Q: The target is a glutaredoxin domain-containing protein: MVEIIMFTGDTCGKCKGAKFNLGNLPPEAKEKLNLIERNVDQDPMAKRILTEKMGLNTLPTFVIDGNYDKPLIGFEENMGKIMEVLGL

The starting nanobody is: QVQLVESGGGSVQAGGSLRLSCAASGNASSLKLMGWFRQGPGKEREGVASILPEYGRTYYTDSVKGRFTISQDNAKNTIYLQMNSLKPEDTAMYFCAGLSSYTFGFLKPELYSYWGRGTQVTVSS

A: All structures and binding effects here are computed, not measured.

Q: Is the Tyr102→Arg/Phe104→Leu/Lys108→Met candidate a stronger or weaker binder than the starting baseline?

A: A weaker one, by prediction. The binder's CDR3 loop loses two aromatic rings and has a positive charge relocated. Neither design has a reliable pose, so contacts cannot explain the drop.

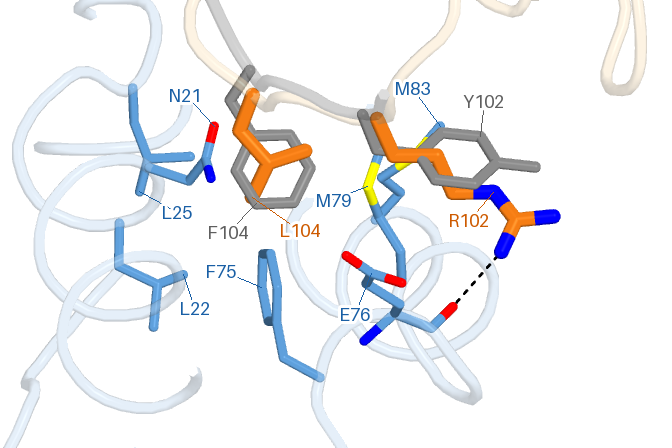
Phe104→Leu and Tyr102→Arg near target Asn21, Phe75 and Met79, with old side chains gray, new ones orange and target residues blue. Dashes in these pictures mark polar contacts in a single prediction; a bond that most other predictions lack is treated as absent in the text.

Q: Is Phe106→Tyr likely to harm binding?

A: Yes, it is predicted to. It adds only a hydroxyl to a CDR3 ring, so polarity may be unwelcome there, though the placement is uncertain.

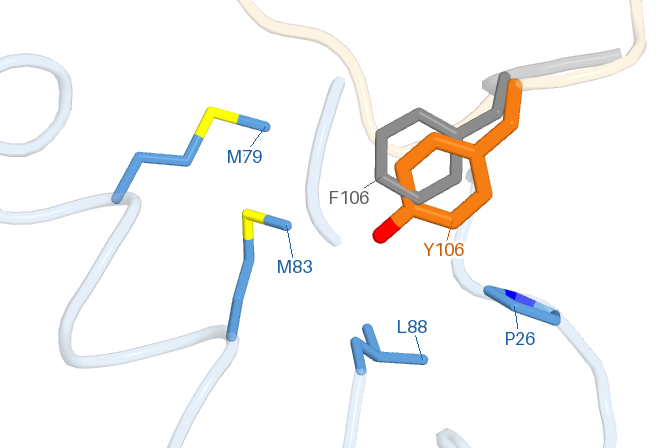
Phe106→Tyr with target Pro26, Met83 and Leu88.

Q: Can Arg57→Lys/Tyr59→Phe/Phe104→Pro be regarded as beneficial?

A: No, it is computed to be detrimental. The two CDR2 substitutions are conservative, while proline removes an aromatic ring and constrains CDR3. Their effects cannot be separated.

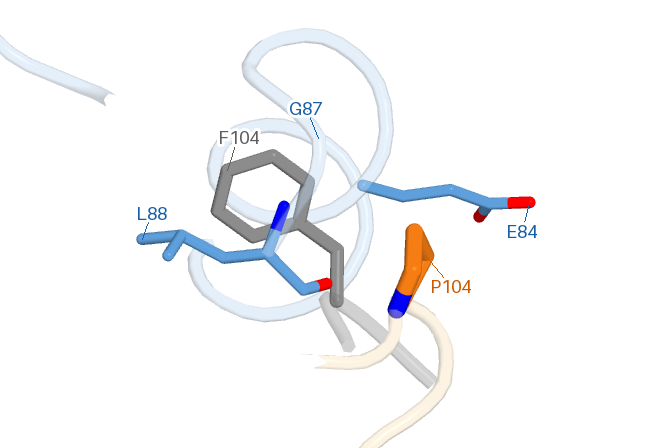
Phe104→Pro with target Glu84, Gly87 and Leu88, the old binder overlaid on the new pose.

Q: How does binding shift, if at all, with Leu111→Phe?

A: Predicted binding hardly shifts. This CDR3 position seems to accept either hydrophobic side chain, and leucine stays.

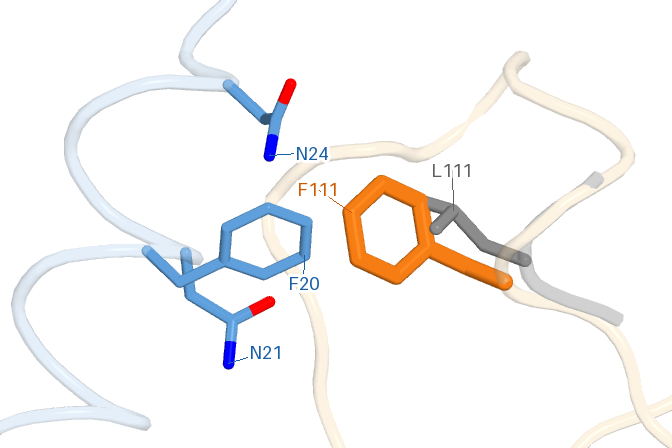
Leu111→Phe with target Phe20, Asn21 and Asn24.

Q: Verdict on Tyr102→Phe/Thr103→Ala/Leu111→Arg?

A: Detrimental, as modelled. CDR3 sheds two hydroxyls and gains a charge, with no dependable structure to show which matters.

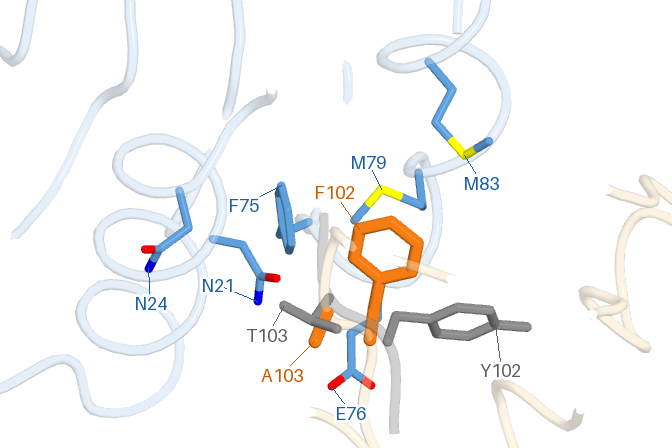
Tyr102→Phe and Thr103→Ala with target Asn21, Asn24 and Met79.

Q: Is Tyr59→Met/Phe104→Tyr/Phe106→Pro predicted to strengthen or weaken binding?

A: Predicted to weaken it. CDR2 and CDR3 each lose an aromatic ring, and another ring becomes more polar. Contacts remain uncertain, and the starting design is still the baseline.

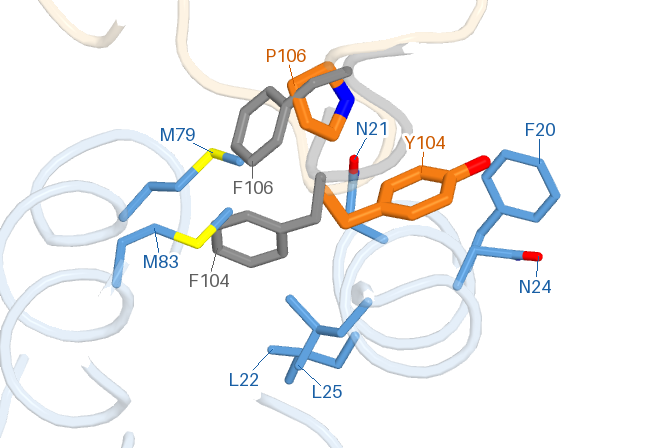
Phe104→Tyr and Phe106→Pro with target Asn21, Leu25 and Met83.

Q: Which describes Tyr102→Phe alone: a stronger binder or a weaker one?

A: A stronger one in the predictions, and it becomes the baseline. The binder now has a credible pose, with its Phe102 against Met79 and Met83 on a target helix. Removing the hydroxyl plausibly suits these nonpolar methionines. The earlier loss with this substitution therefore points to its companions, Thr103→Ala, Leu111→Arg or both.

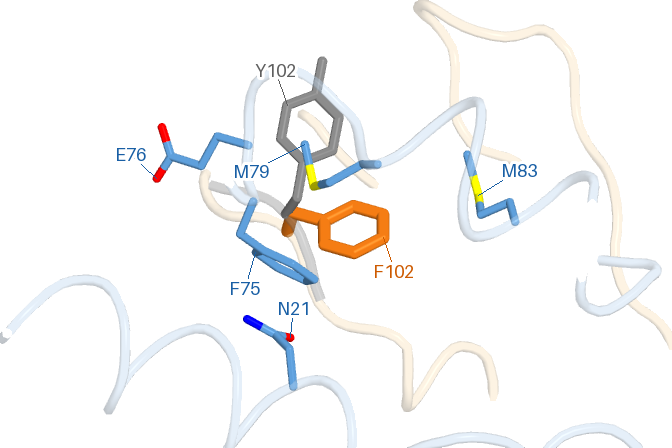
Tyr102→Phe with target Phe75, Met79 and Met83.

Q: Is Tyr55→Trp/Tyr59→Arg/Phe106→Glu likely to be harmful?

A: Yes, a large loss is expected. In the baseline, CDR2's Tyr55 rests on target Gly80 and Met83, binder Tyr59 on target Leu88, and binder Phe106 on target Pro26 and Leu88. The candidate cannot be placed reliably. Putting two charges on that nonpolar patch is a plausible cause, though neither is isolated.

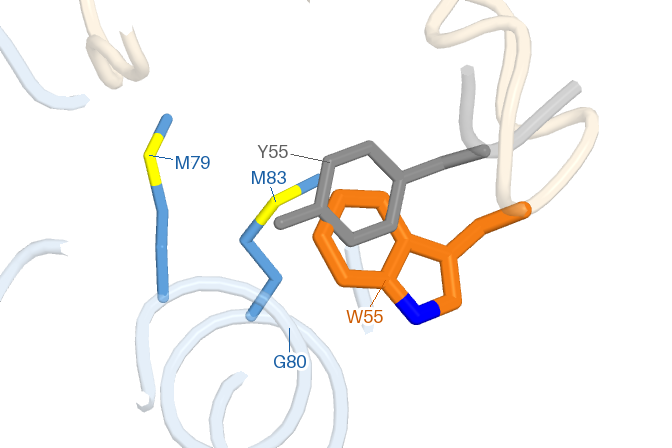
Tyr55→Trp with target Met79, Gly80 and Met83.

Q: Can Arg57→Trp be considered beneficial for engaging the target?

A: No, it is predicted to be detrimental. Binder Arg57 lies against target Leu88 and hydrogen-bonds to its backbone, whereas tryptophan sits on target Gly80 and Met83. Binder Tyr59 gains contact with target Pro26 and a hydrogen bond to target Glu28. However, binder Tyr55 leaves target Met83, and binder Phe104 and Phe106 leave target Leu88. The bulky ring may displace its neighbours.

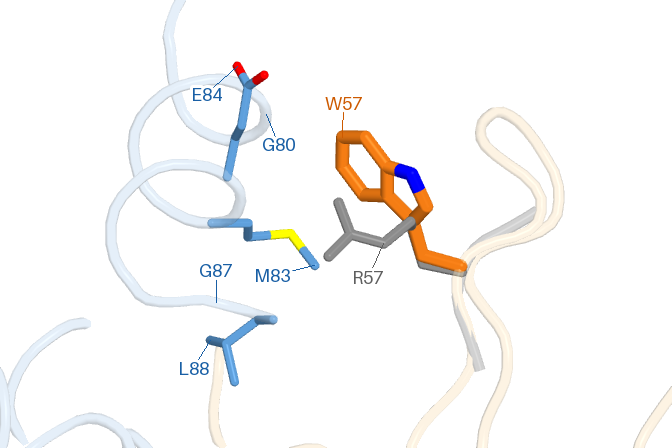
Arg57→Trp with target Gly80, Met83 and Leu88.

Q: How does binding move with Arg57→Lys/Phe102→Tyr/Phe104→Asp?

A: Sharply downward by prediction, leaving no trustworthy pose. The baseline's Phe104 nestles among target Asn21, Leu22, Asn24, Leu25, Phe75, Met83 and Leu88, with a backbone hydrogen bond to that Asn21. Burying aspartate in this largely hydrophobic pocket is probably costly. Restoring the hydroxyl at binder position 102 and replacing the arginine that bonds to target Leu88 may contribute.

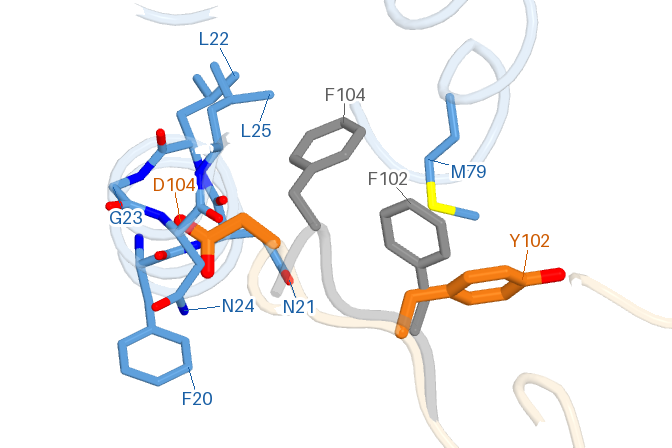
Phe104→Asp and Phe102→Tyr with target Asn21, Leu22, Leu25 and Met79, the candidate overlaid on the earlier pose.

Q: Verdict on Gly105→Pro?

A: Strongly detrimental, as computed. Gly105 in CDR3 only grazes target Asn24, yet with proline the pose becomes uncertain. The loop may need glycine's flexibility to seat the phenylalanines on either side.

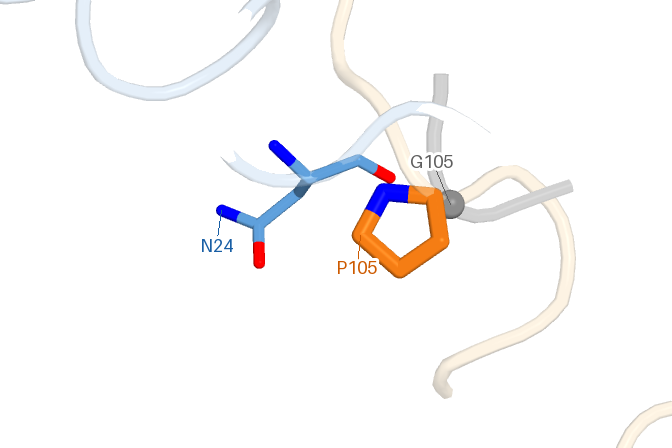
Gly105→Pro with target Asn24.

Q: Should Leu52→Met/Arg57→Pro/Thr103→Asn strengthen or weaken binding?

A: Neither; predicted binding stays about the same, and the baseline stands. In CDR2, Met52 keeps leucine's contact with target Met83. Proline gives up arginine's hold on target Leu88 and meets target Met83, which binder Tyr55 leaves. In CDR3, Asn103 hydrogen-bonds to target Asn24, where threonine bonds to target Asn21. These exchanges may balance out.

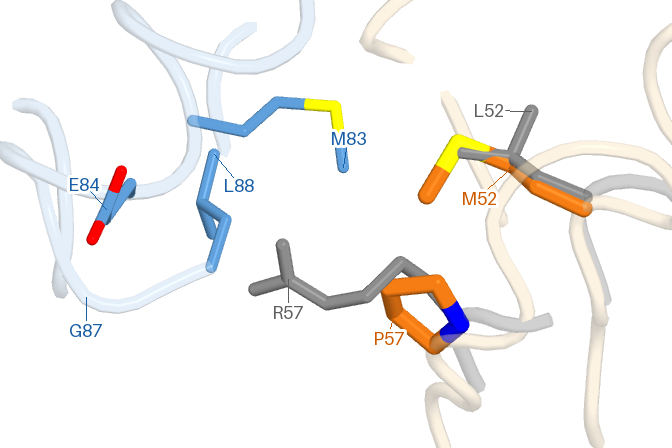
Arg57→Pro and Leu52→Met with target Met83 and Leu88.

Q: Does Tyr55→Asp make a stronger or weaker binder than the baseline?

A: A far weaker one, as modelled, with no convincing pose. A ring covering target Gly80 and Met83 gives way to a short, charged side chain, which probably suits that nonpolar helix face poorly.

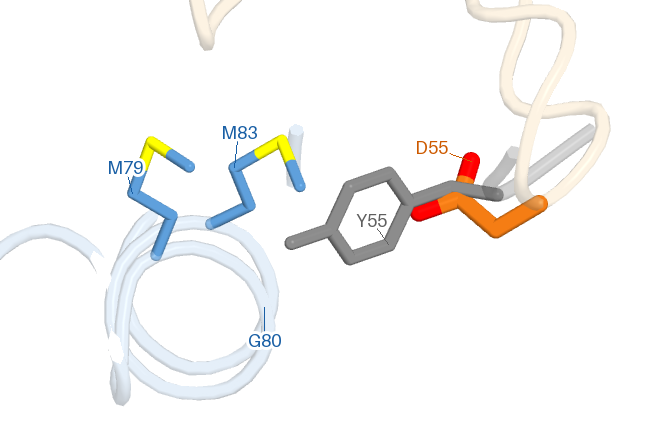
Tyr55→Asp with target Met79, Gly80 and Met83, the candidate overlaid on the earlier pose.

Q: Is Arg57→Phe/Tyr59→Leu/Gly105→Tyr likely to hurt binding?

A: Yes, severely, according to the prediction. Two CDR2 residues touching target Leu88 are replaced, the glycine beside target Asn24 becomes bulky, and the placement turns unreliable. This fits a need for glycine at binder position 105, but the CDR2 substitutions could also matter.

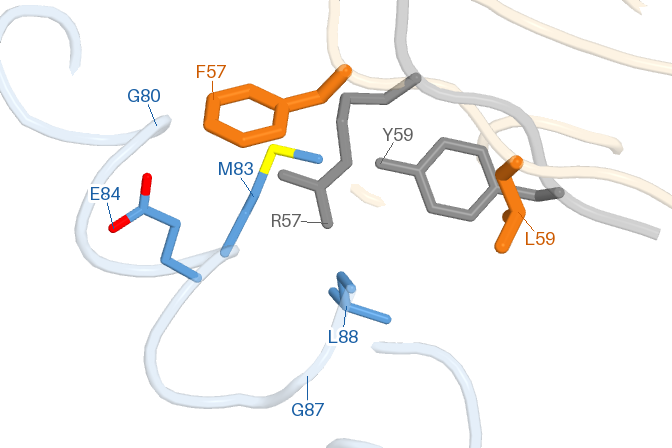
Arg57→Phe and Tyr59→Leu with target Gly80, Met83 and Leu88.

Q: Can Lys32→Arg/Arg57→Tyr/Thr103→Leu be regarded as beneficial?

A: Yes, it is predicted to help, and all three enter the baseline. Binder Tyr57 loses arginine's hydrogen bond but spans target Met83 and Leu88, while binder Leu103 trades a hydrogen bond to target Asn21 for packing against it. In CDR1, Arg32 brushes target Glu76, where lysine has no lasting contact. Better nonpolar coverage may explain the gain, though no single substitution can be credited. Binder Tyr59 also reaches target Pro26 and Glu28, but it does so with Arg57→Trp too, so that alone seems insufficient.

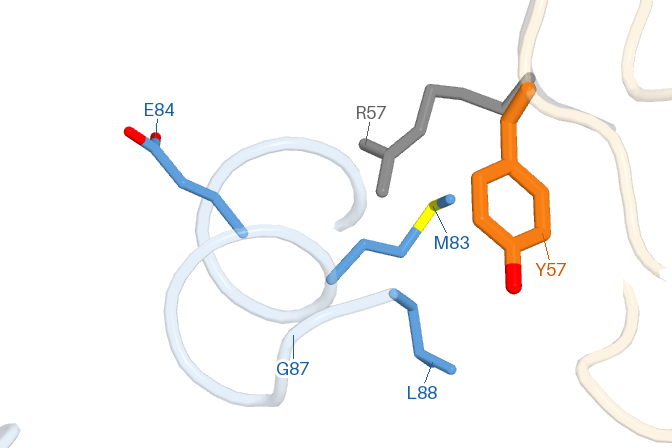
Arg57→Tyr with target Met83 and Leu88.

Q: How does binding shift, if at all, with Leu99→Thr?

A: There is essentially no computed shift, so leucine remains. Neither side chain at this CDR3 position steadily touches the target. Binder Leu111 gains contact with target Asn24, without evident benefit.

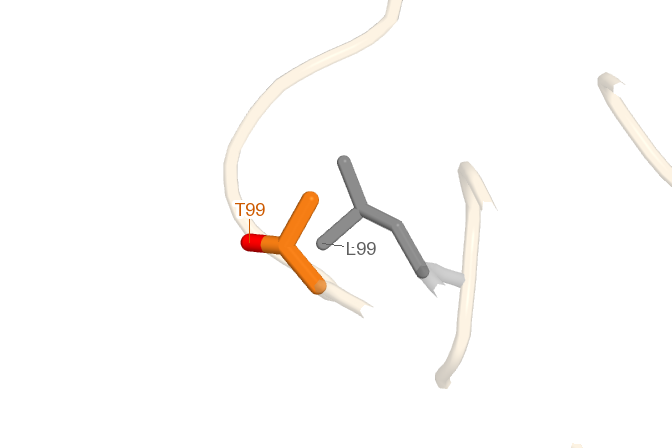
Leu99→Thr, with no target residue close enough to draw.

Q: Verdict on Glu54→Lys/Tyr55→Trp/Pro109→Ala?

A: Beneficial by prediction, and it becomes the baseline. Binder Trp55 lies on target Met79, whereas tyrosine lies on target Gly80, and methionine offers a broad ring more surface. Binder positions 54 in CDR2 and 109 in CDR3 make no persistent target contact before or after, but could act through charge or loop flexibility, so the credit is unresolved. Tryptophan's acceptance here suggests that the earlier loss with Tyr55→Trp owes more to its charged companions.

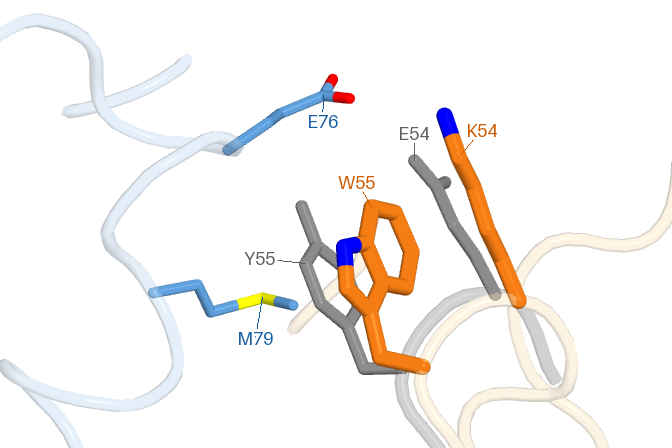
Tyr55→Trp and Glu54→Lys with target Glu76 and Met79, the old binder overlaid on the new pose.

Q: Which design is best overall?

A: This latest baseline, carrying Lys32→Arg/Glu54→Lys/Tyr55→Trp/Arg57→Tyr/Tyr102→Phe/Thr103→Leu/Pro109→Ala. It is predicted to bind far better than the start, with moderate confidence in its interface.

Its sequence is: QVQLVESGGGSVQAGGSLRLSCAASGNASSLRLMGWFRQGPGKEREGVASILPKWGYTYYTDSVKGRFTISQDNAKNTIYLQMNSLKPEDTAMYFCAGLSSFLFGFLKAELYSYWGRGTQVTVSS

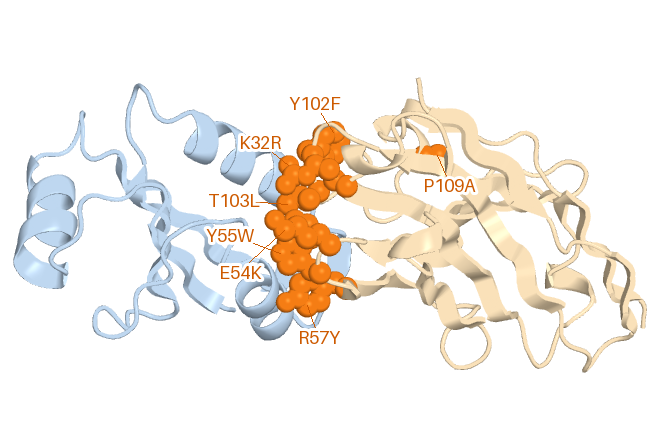
The whole final complex, with the target pale blue, the binder pale orange and side chains that differ from the start as orange spheres.

Q: What does this target want from a binder?

A: The predictions favor aromatic and nonpolar side chains at the centre. In CDR3, Phe104 fills the pocket formed by target Leu22, Leu25, Phe75, Met79 and Met83, with backbone hydrogen bonds to target Asn21 and Asn24. Binder Phe106 covers target Pro26 and Leu88, and binder Leu103 meets target Glu76 and Met79. Binder position 102 favors phenylalanine over tyrosine, although its partner in the final model is target Phe20.

In CDR2, Leu52, Trp55 and Tyr57 gather on the helix bearing target Met79. Polar contacts complete the interface: binder Arg32 forms a salt bridge with target Glu76, and binder Tyr59 hydrogen-bonds to target Glu28.

Within the binder, the predictions favor keeping Gly105 and avoiding aspartate at 55, tryptophan at 57 and a hydroxyl at 102 or 106. Charges at 59, 104 and 106 also look unfavorable, though that evidence comes only from combined substitutions.